# Mutations at a nanobody interface with a DUF4440 domain-containing protein

The target was a DUF4440 domain-containing protein.

Target sequence: MTDSRDRAALIEHDRRFFDALVAGDAARLGELLADDFLLVGVEDGSVVPRSALLDAVAAGAVTFPAIESFPEEAVVRRIGDVGIVVGRTGMNFVNSDGTGFVAGSRYTHVFAKDSATGWRLVSAQGTRITSADR

Starting nanobody, numbered sequentially rather than by an antibody scheme: EVQLVESGGGLVQPGGSLRLSCAASGFTISRYSMAWFRQAPGKEREFVAESRPGGSPDYGASVVGRFTMSRDDSKNTVYLQMNSLRAEDTAVYYCAAYRWLFHLIARAYWGQGTLVTVSS

Co-folded model of the target and the binder:
């Protein structure tokens, strides 16, 4: 019971985070992030702090036309007031024989729960998933 | 507002050649991975070719050596040169665009497709 409610809340946070990125809505995005939020970029391991992410989104310097996520696959854990989601964004074209094309990011999102504000995203990192069949 | 428009499909005899184009609008392809996929009747969509920014193209096993992908950033367009065509290359060919950004990947933009028929 408690585990399923925590799972639903954290998965809903991911949905809102992805929606805010797609909408380019820096104000809504900021409501989801902790003050000391950091992300680690999948391309080069760069560390992007909260202000840099919000500024880039607000300026229209980066845009996400769409983000497809797979919440049914997500691994969700809660350890005290820390929530952890291991999820995936991407696209999949896999033939019935298991050959095909996969491009994605396996991400970890770490949340902290505050009694006054609820869950906030504290850390995010992704690893590139590349096609196994060429 | 983002749009990918494929063209150049048609009827061609086995052993023939055809060149497909995919013109992008609403974004600049220079930072995107661009890809070709195809879907034959009754089959699932199959990977054909990918061109990553600054990299050499990669090809699916069924087309390597026969198909060549290229990109022209000045025209915001990618091409697929298809040589030595076979009946099994008959399919609707789709163009796709995607990129890794921050810790995520954006979902691909897709074109509407162009039909290639290889028949005697």
């Amino acid at each position: 019971m408690t585990d399923s409610r925590d799972r639903a809340a954290l998965i809903e946070h991911d949905r809102r985070f992805f929606d805010a990125l797609v909408a380019g809505d820096a104000a809504r995005l900021g409501e989801l992030l902790a003050d000391d939020f950091l992300l680690v970029g999948v391309e080069d391991g760069s560390v992007v702090p909260r202000s840099a992410l919000l500024d880039a989104v607000a300026a229209g310097a980066v845009t996400f036309p769409a983000i497809e996520s797979f919440p049914e696959e997500a691994v969700v854990r809660r350890i005290g007031d820390v929530g952890i989601v291991v999820g995936r964004t991407g696209m999949n074209f896999v033939n019935s024989d298991g050959t095909g094309f996969v491009a994605g990011s396996r991400y970890t999102h770490v949340f902290a729960k505050d009694s006054a504000t609820g869950w906030r995203l504290v850390s995010a990192q992704g690893t590139r998933i590349t096609s196994a069949d060429r | 507002e983002v749009q990918l428009v494929e063209s150049g499909g048609g009827l061609v005899q086995p052993g023939g050649s055809l060149r497909l184009s995919c013109a992008a609008s609403g974004f600049t392809i220079s930072r995107y991975s661009m890809a070709w996929f195809r879907q034959a009747p009754g089959k699932e969509r199959e990977f054909v070719a990918e061109s990553r920014p600054g990299g050499s193209p990669d090809y699916g096993a069924s087309v390597v050596g026969r198909f060549t992908m290229s990109r022209d950033d000045s025209k915001n367009t990618v091409y697929l040169q298809m040589n030595s065509l076979r009946a099994e290359d008959t399919a609707v060919y789709y163009c796709a665009a995607y990129r890794w950004l921050f810790h995520l990947i954006a979902r691909a933009y897709w074109g509407q497709g162009t039909l290639v028929t290889v028949s005697s």

All structures and effects on binding described here were computed, not measured.

## CDR3 and its CDR2 neighbours

The first mutation, Y109G, removed a CDR3 tyrosine that rested against target Pro65. The variant was predicted to outperform the starting design, which had served as the reference. Gly109 made no lasting contact, but binder Ala106 reached target Phe64, and binder Arg107 shifted from target Ala66 and Glu68 towards Met91. Losing the ring may have let the loop settle differently. Y109G was carried forward in the new reference.

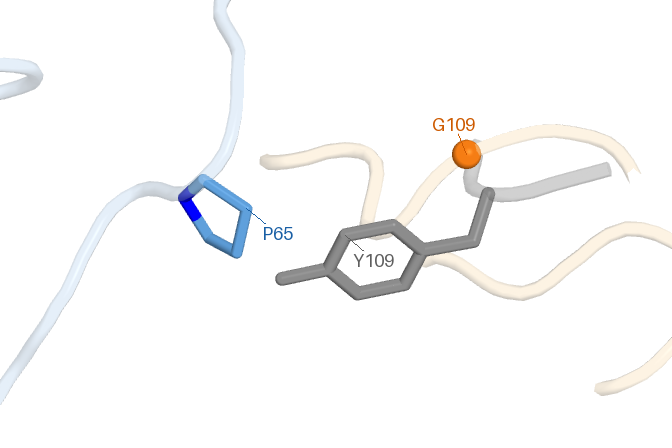
Y109G beside target Pro65, with the old side chain in gray, the new residue in orange and the target in blue. The close-ups each come from a single predicted structure, whose polar contacts are dashed; the description keeps to bonds found in a majority of the models.

I105Y replaced a CDR3 isoleucine that lay against target Thr89, Ala103 and Gly104 and hydrogen-bonded to Thr89 through its backbone. The variant showed a predicted loss of affinity. Tyrosine kept the bond but exchanged packing with Thr89 for Gly90, while binder Trp100 lost its hydrogen bond to the target Gly104 backbone. The ring probably fitted these strands less well than isoleucine.

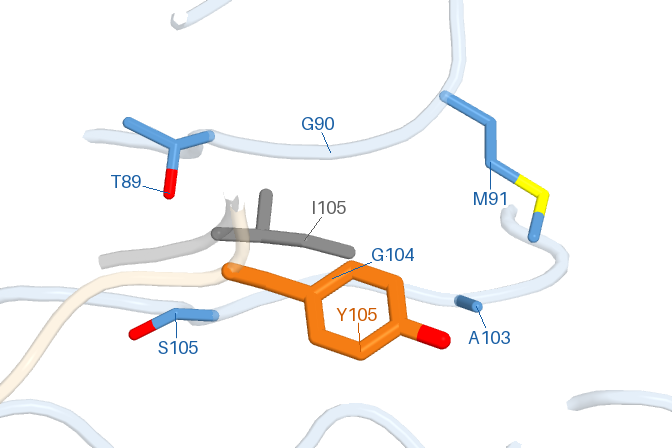
I105Y among target Thr89, Gly90, Ala103 and Gly104.

D58E lengthened a CDR2 aspartate that touched target Arg134. With this mutation, predicted binding was essentially unchanged, and the reference was kept. Glutamate formed a salt bridge with Arg134, but a charge pair near the target's chain end, probably exposed to water, may contribute little.

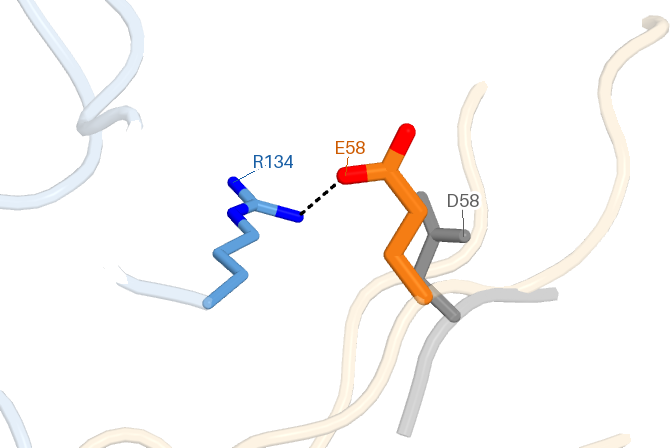
D58E opposite target Arg134.

A106L enlarged the CDR3 alanine adjoining target Phe64. According to the model, it likely diminished binding. Leucine met target Pro65 instead, and binder Leu104 also lost contact with Phe64, suggesting that the added bulk displaced the loop.

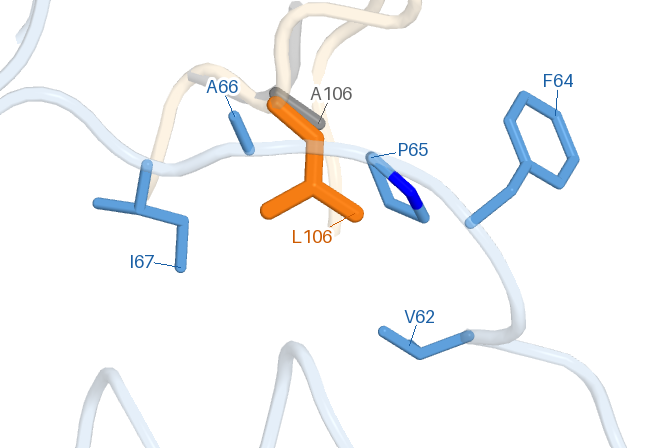
A106L near target Phe64 and Pro65.

H103N altered a CDR3 histidine that contacted target Phe17, Ala124 and Gln125, hydrogen-bonded to His109, and bonded to Ser105 through its backbone. No effect on affinity was predicted, and histidine was retained. Asparagine traded Phe17 for target Leu39 and preserved both hydrogen bonds, so its amide apparently could stand in for the polar ring.

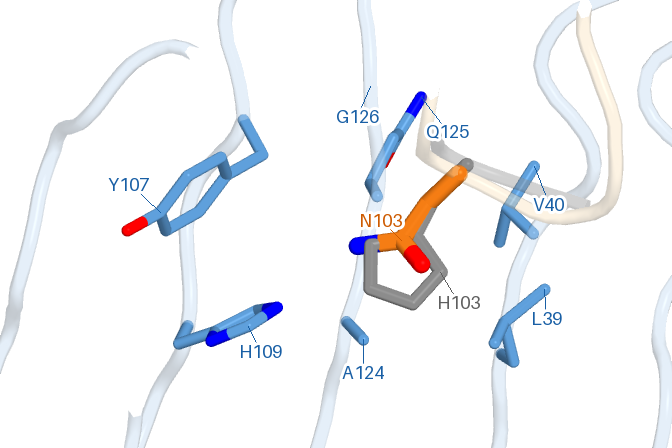
H103N with target Leu39, His109, Ala124 and Gln125.

R52K, Y98F and F102L were introduced together. In CDR2, Arg52 had sat near the like charge of target Arg128. In CDR3, Tyr98 had touched target Met91 and Ala103, while Phe102 had contacted Leu39, Val48, Leu53, Val62 and Phe64 and paired its backbone with Val42. The variant was predicted to outperform the reference.

Lys52 had no persistent target contact, Phe98 added target Phe101, and Leu102 kept all its predecessor's partners except Val48. Binder Val2 and Tyr32 also reached target Pro65. Reduced repulsion or a better hydrophobic fit could explain the gain, but no mutation was isolated. All three joined Y109G in the new reference.

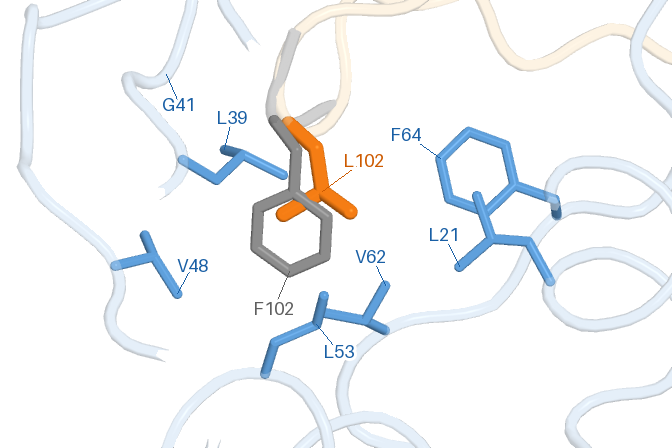
F102L among target Leu39, Val48, Leu53, Val62 and Phe64.

## The loops facing target Phe64 and Pro65

Another variant combined Y32R in CDR1 with L104I and R107L in CDR3. Tyr32 had touched target Pro65, and Leu104 had nestled among target Phe18, Phe64, Thr89 and Tyr107. Binder Arg107 now contacted target Ala66 and Met91, with a backbone hydrogen bond to Ala66 and a salt bridge to Glu68. The predicted loss of affinity was large. The model could not place this binder reliably, so new contacts could not be assigned. The added charge, altered branching and removal of the salt-bridging arginine were all possible causes.

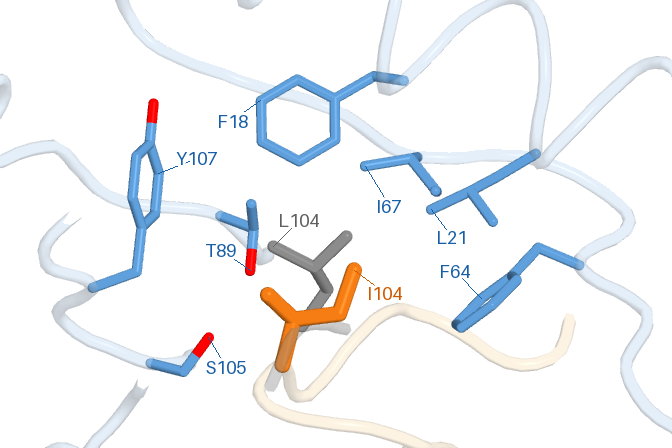
L104I in relation to target Phe18, Phe64, Thr89 and Tyr107.

A106F put an aromatic ring in place of the binder alanine beside target Phe64. Once it was introduced, predicted binding was severely impaired. Phenylalanine touched both Phe64 and Pro65, but binder Val2 and Tyr32 lost Pro65, and framework Phe37 lost target Met91. Together with the leucine result, this suggested little room at position 106.

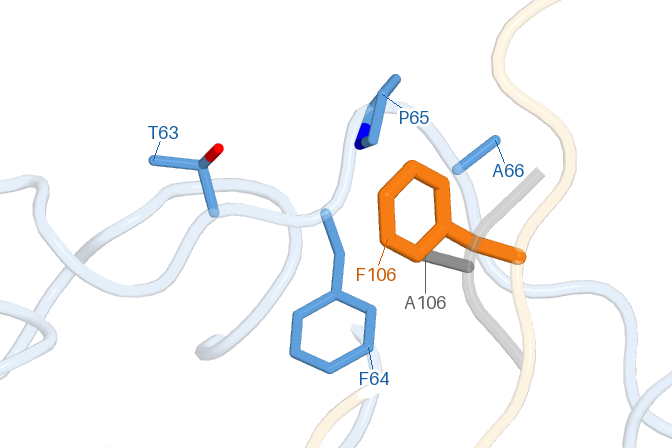
A106F against target Phe64 and Pro65.

L101W, H103G and R107T changed CDR3 together. Leu101 had contacted target Val62 and Phe64, His103 had hydrogen-bonded to target His109 amid Phe17, Leu39, Ala124 and Gln125, and Arg107 had engaged target Ala66, Glu68 and Met91. The model indicated that binding was likely much diminished. Trp101 kept the leucine's partners, but Gly103 retained only the backbone bond to target Ser105, and Thr107 merely grazed Pro65, Ala66 and Met91. Binder Leu102 also lost its backbone pairing with target Val42. The loop seemed to have loosened at several points, although the blame could not be apportioned.

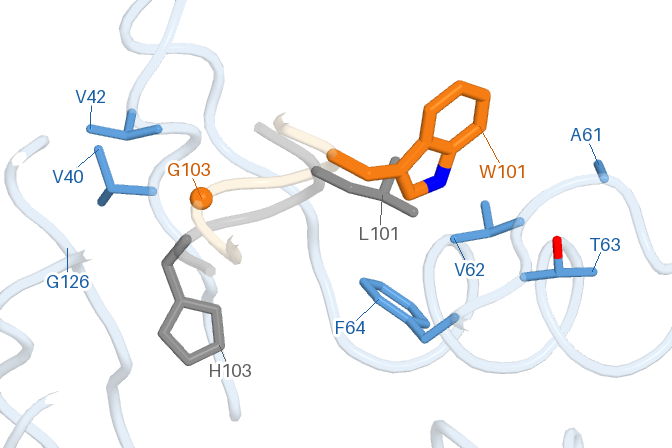
H103G and L101W near target Val42, Val62, Phe64 and Gly126.

## The middle of CDR3

L102V shortened the binder leucine lying among target Leu39, Leu53, Val62 and Phe64. The predicted effect on affinity was strongly detrimental. Valine kept Leu39, Phe64 and the backbone bond to Val42 but no longer reached Leu53 or Val62. Unlike leucine or phenylalanine, it was probably too short to fill this hydrophobic pocket.

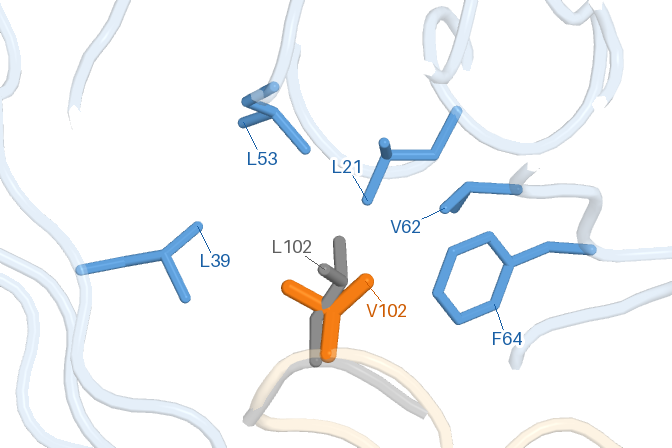
L102V among target Leu39, Leu53, Val62 and Phe64.

L104K placed a charge on the binder residue surrounded by target Phe18, Phe64, Thr89 and Tyr107. The variant was predicted to underperform the reference by a wide margin. No reliable binding geometry emerged, plausibly because burying an amine in a largely aromatic pocket is costly. The earlier variant containing L104I could not show whether isoleucine alone was tolerated.

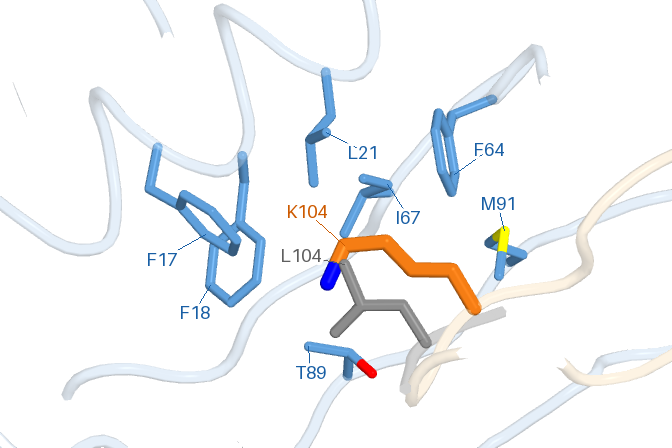
L104K in relation to target Phe17, Phe18, Phe64 and Thr89.

H103V substituted a nonpolar side chain for the binder histidine bonded to target His109. A large loss of affinity was predicted. Valine kept target Leu39, Ala124, Gln125 and the backbone bond to Ser105, but lost Phe17 and the His109 bond, and a new salt bridge from binder Arg99 to target Glu43 did not compensate. Since asparagine had also lacked the Phe17 contact, the missing hydrogen bond was the likelier cause.

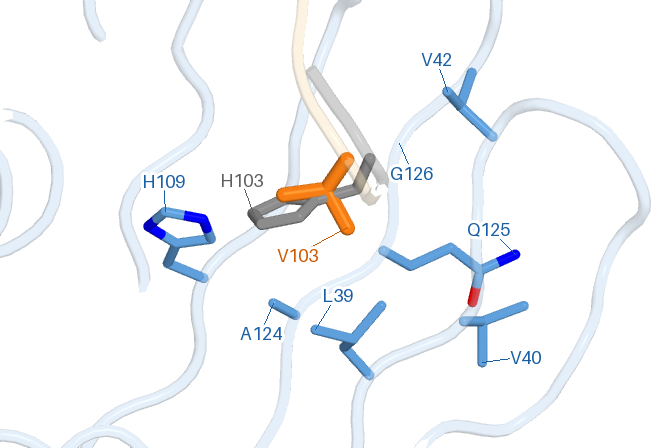
H103V with target Leu39, His109, Ala124 and Gln125.

W100F reduced the binder ring lying against target Val42, Glu43 and Arg128. With phenylalanine in place, predicted binding stayed about level, and tryptophan was retained. The smaller ring kept those partners and added target Ser105, suggesting that either aromatic could cover this patch.

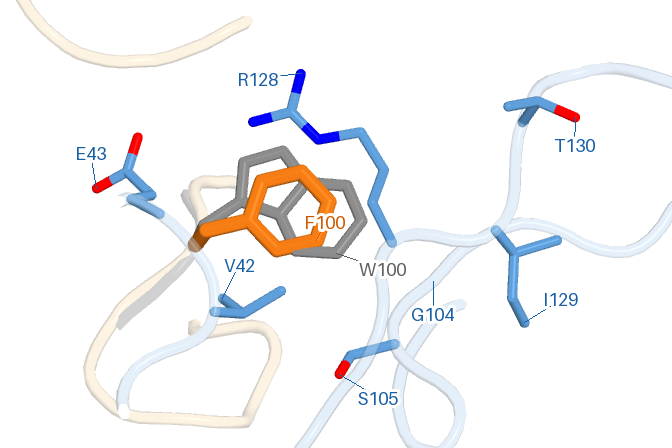
W100F with target Val42, Glu43, Ser105 and Arg128.

## CDR3 along the target strands

F98L, L101M and R107E formed the next variant. Phe98 had contacted target Met91, Phe101 and Ala103, Leu101 had touched target Val62 and Phe64, and Arg107 had formed the salt bridge with target Glu68. According to the model, the combination likely weakened binding greatly. Leu98 and Met101 preserved their partners. Glu107 kept the backbone bond to target Ala66 but lost Met91 and brought a negative charge close to Glu68. Repulsion was a plausible cause, although the charge reversal was not tested alone.

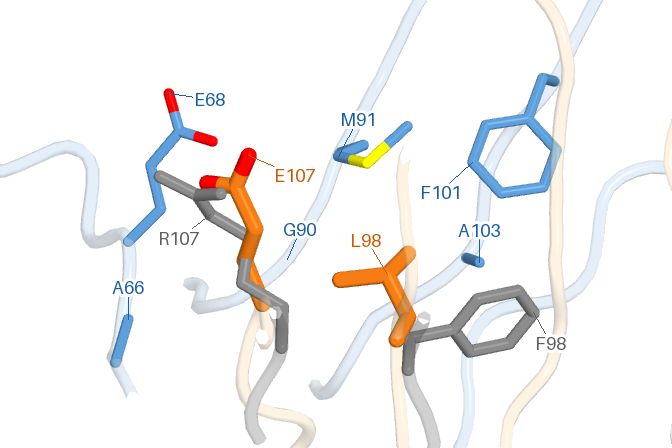
R107E and F98L near target Ala66, Glu68, Met91 and Phe101.

H103A truncated the binder histidine that engaged target His109 and its neighbours. The predicted effect was detrimental, though less so than with valine. Alanine kept target Leu39, Gln125 and the backbone bond to Ser105, but lost Phe17, Ala124 and the His109 bond. This again pointed to a need for a polar side chain; valine's branching may have imposed a further penalty.

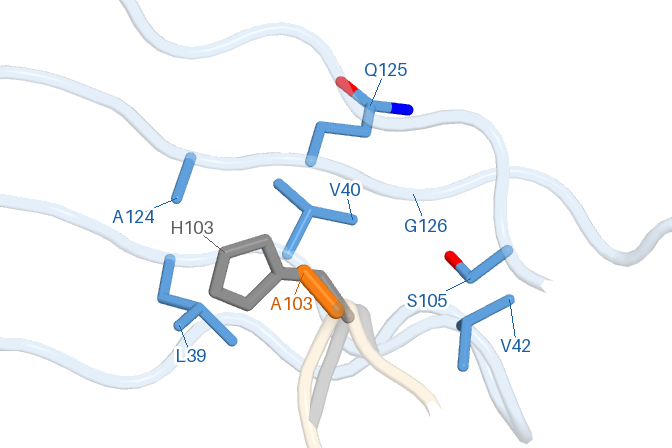
H103A near target Leu39, Ser105, Ala124 and Gln125.

Y32W, W100K and I105T were assessed together. Tyr32 had touched target Pro65, Trp100 had covered target Val42, Glu43 and Arg128, and Ile105 had lain along target Thr89, Gly90, Ala103 and Gly104. The variant was predicted to underperform the reference. Trp32 and Lys100 kept their partners. Thr105 gained hydrogen bonds to target Ser105 and kept its backbone bond to Thr89, but lost packing with Thr89 and Ala103, while binder His103 lost its bond to Ser105. The new polar contacts may not have repaid the lost hydrophobic surface, but individual effects were unresolved.

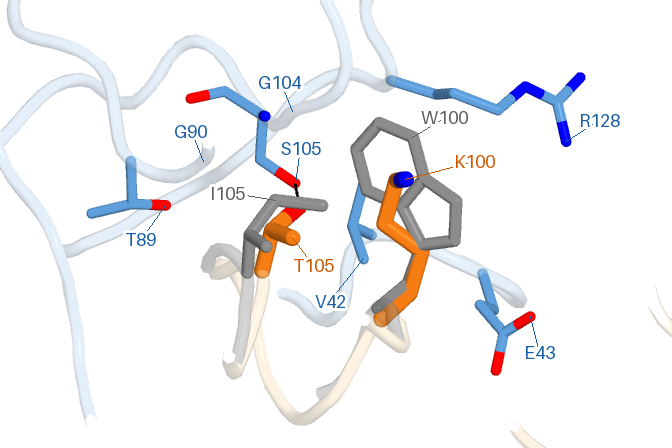
I105T and W100K with target Val42, Glu43, Thr89, Ser105 and Arg128.

## The base of CDR3 and the CDR2 strand

A97D changed a binder alanine that only brushed target Met91. The variant showed a large predicted loss of affinity. Aspartate made no stable target contact, while binder Tyr32 lost target Pro65 and binder Ile105 lost target Gly90. These changes scarcely explained so large an effect; the charge may have disturbed the nanobody's own packing beneath CDR3.

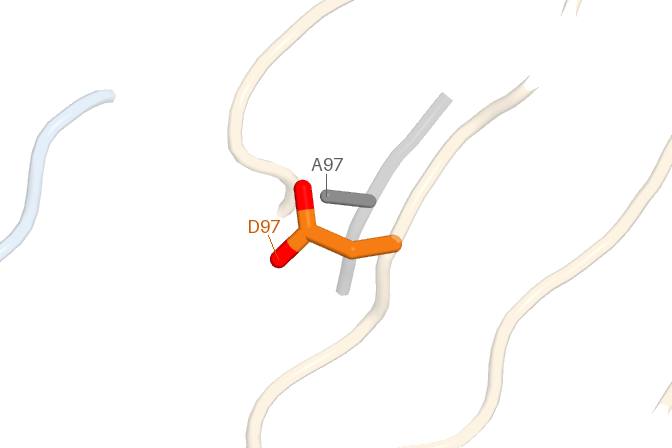
A97D, with no target residue close enough to be drawn.

E50M replaced a CDR2 glutamate that touched target Phe101. With methionine there, predicted binding was sharply impaired. Met50 still met Phe101, but framework Phe37 lost it, Arg45 lost target Phe93, and Val2 lost target Pro65, although binder Phe47 gained Phe93. Despite suiting an aromatic neighbour in principle, methionine seemed to shift the framework unfavorably.

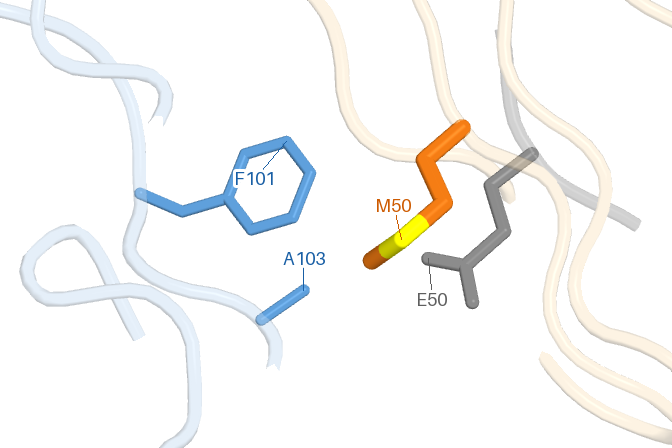
E50M beside target Phe101 and Ala103.

## The resulting interface

The best design carried R52K, Y98F, F102L and Y109G. It was predicted to bind far better than the starting nanobody, with moderate confidence in the modelled interface.

Final sequence: EVQLVESGGGLVQPGGSLRLSCAASGFTISRYSMAWFRQAPGKEREFVAESKPGGSPDYGASVVGRFTMSRDDSKNTVYLQMNSLRAEDTAVYYCAAFRWLLHLIARAGWGQGTLVTVSS

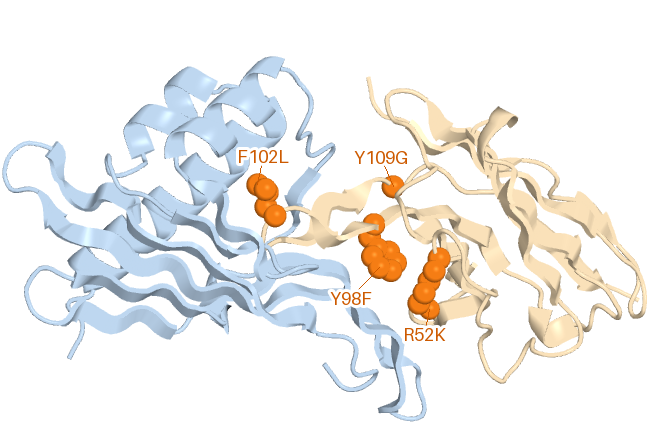
The final complex, with the target in pale blue, the binder in pale orange and side chains differing from the start as orange spheres.

The predictions favored an interface carried by the middle of CDR3. Binder position 102 needed a hydrophobic side chain long enough to reach target Leu53 and Val62, and position 104 was best left as leucine among target Phe18, Phe64 and Tyr107. Position 103 favored histidine or asparagine, able to hydrogen-bond to target His109. Either tryptophan or phenylalanine served at 100, with isoleucine preferred at 105, alanine at 106 and glycine over tyrosine at 109. Arg107, paired with target Glu68, and the framework contacts with target Phe93 and Phe101 appeared worth preserving, though on less direct evidence.

The predictions argued against bulk at binder position 106, tyrosine at 105, valine at 102, small nonpolar residues at 103, lysine at 104, aspartate at 97 and methionine at 50.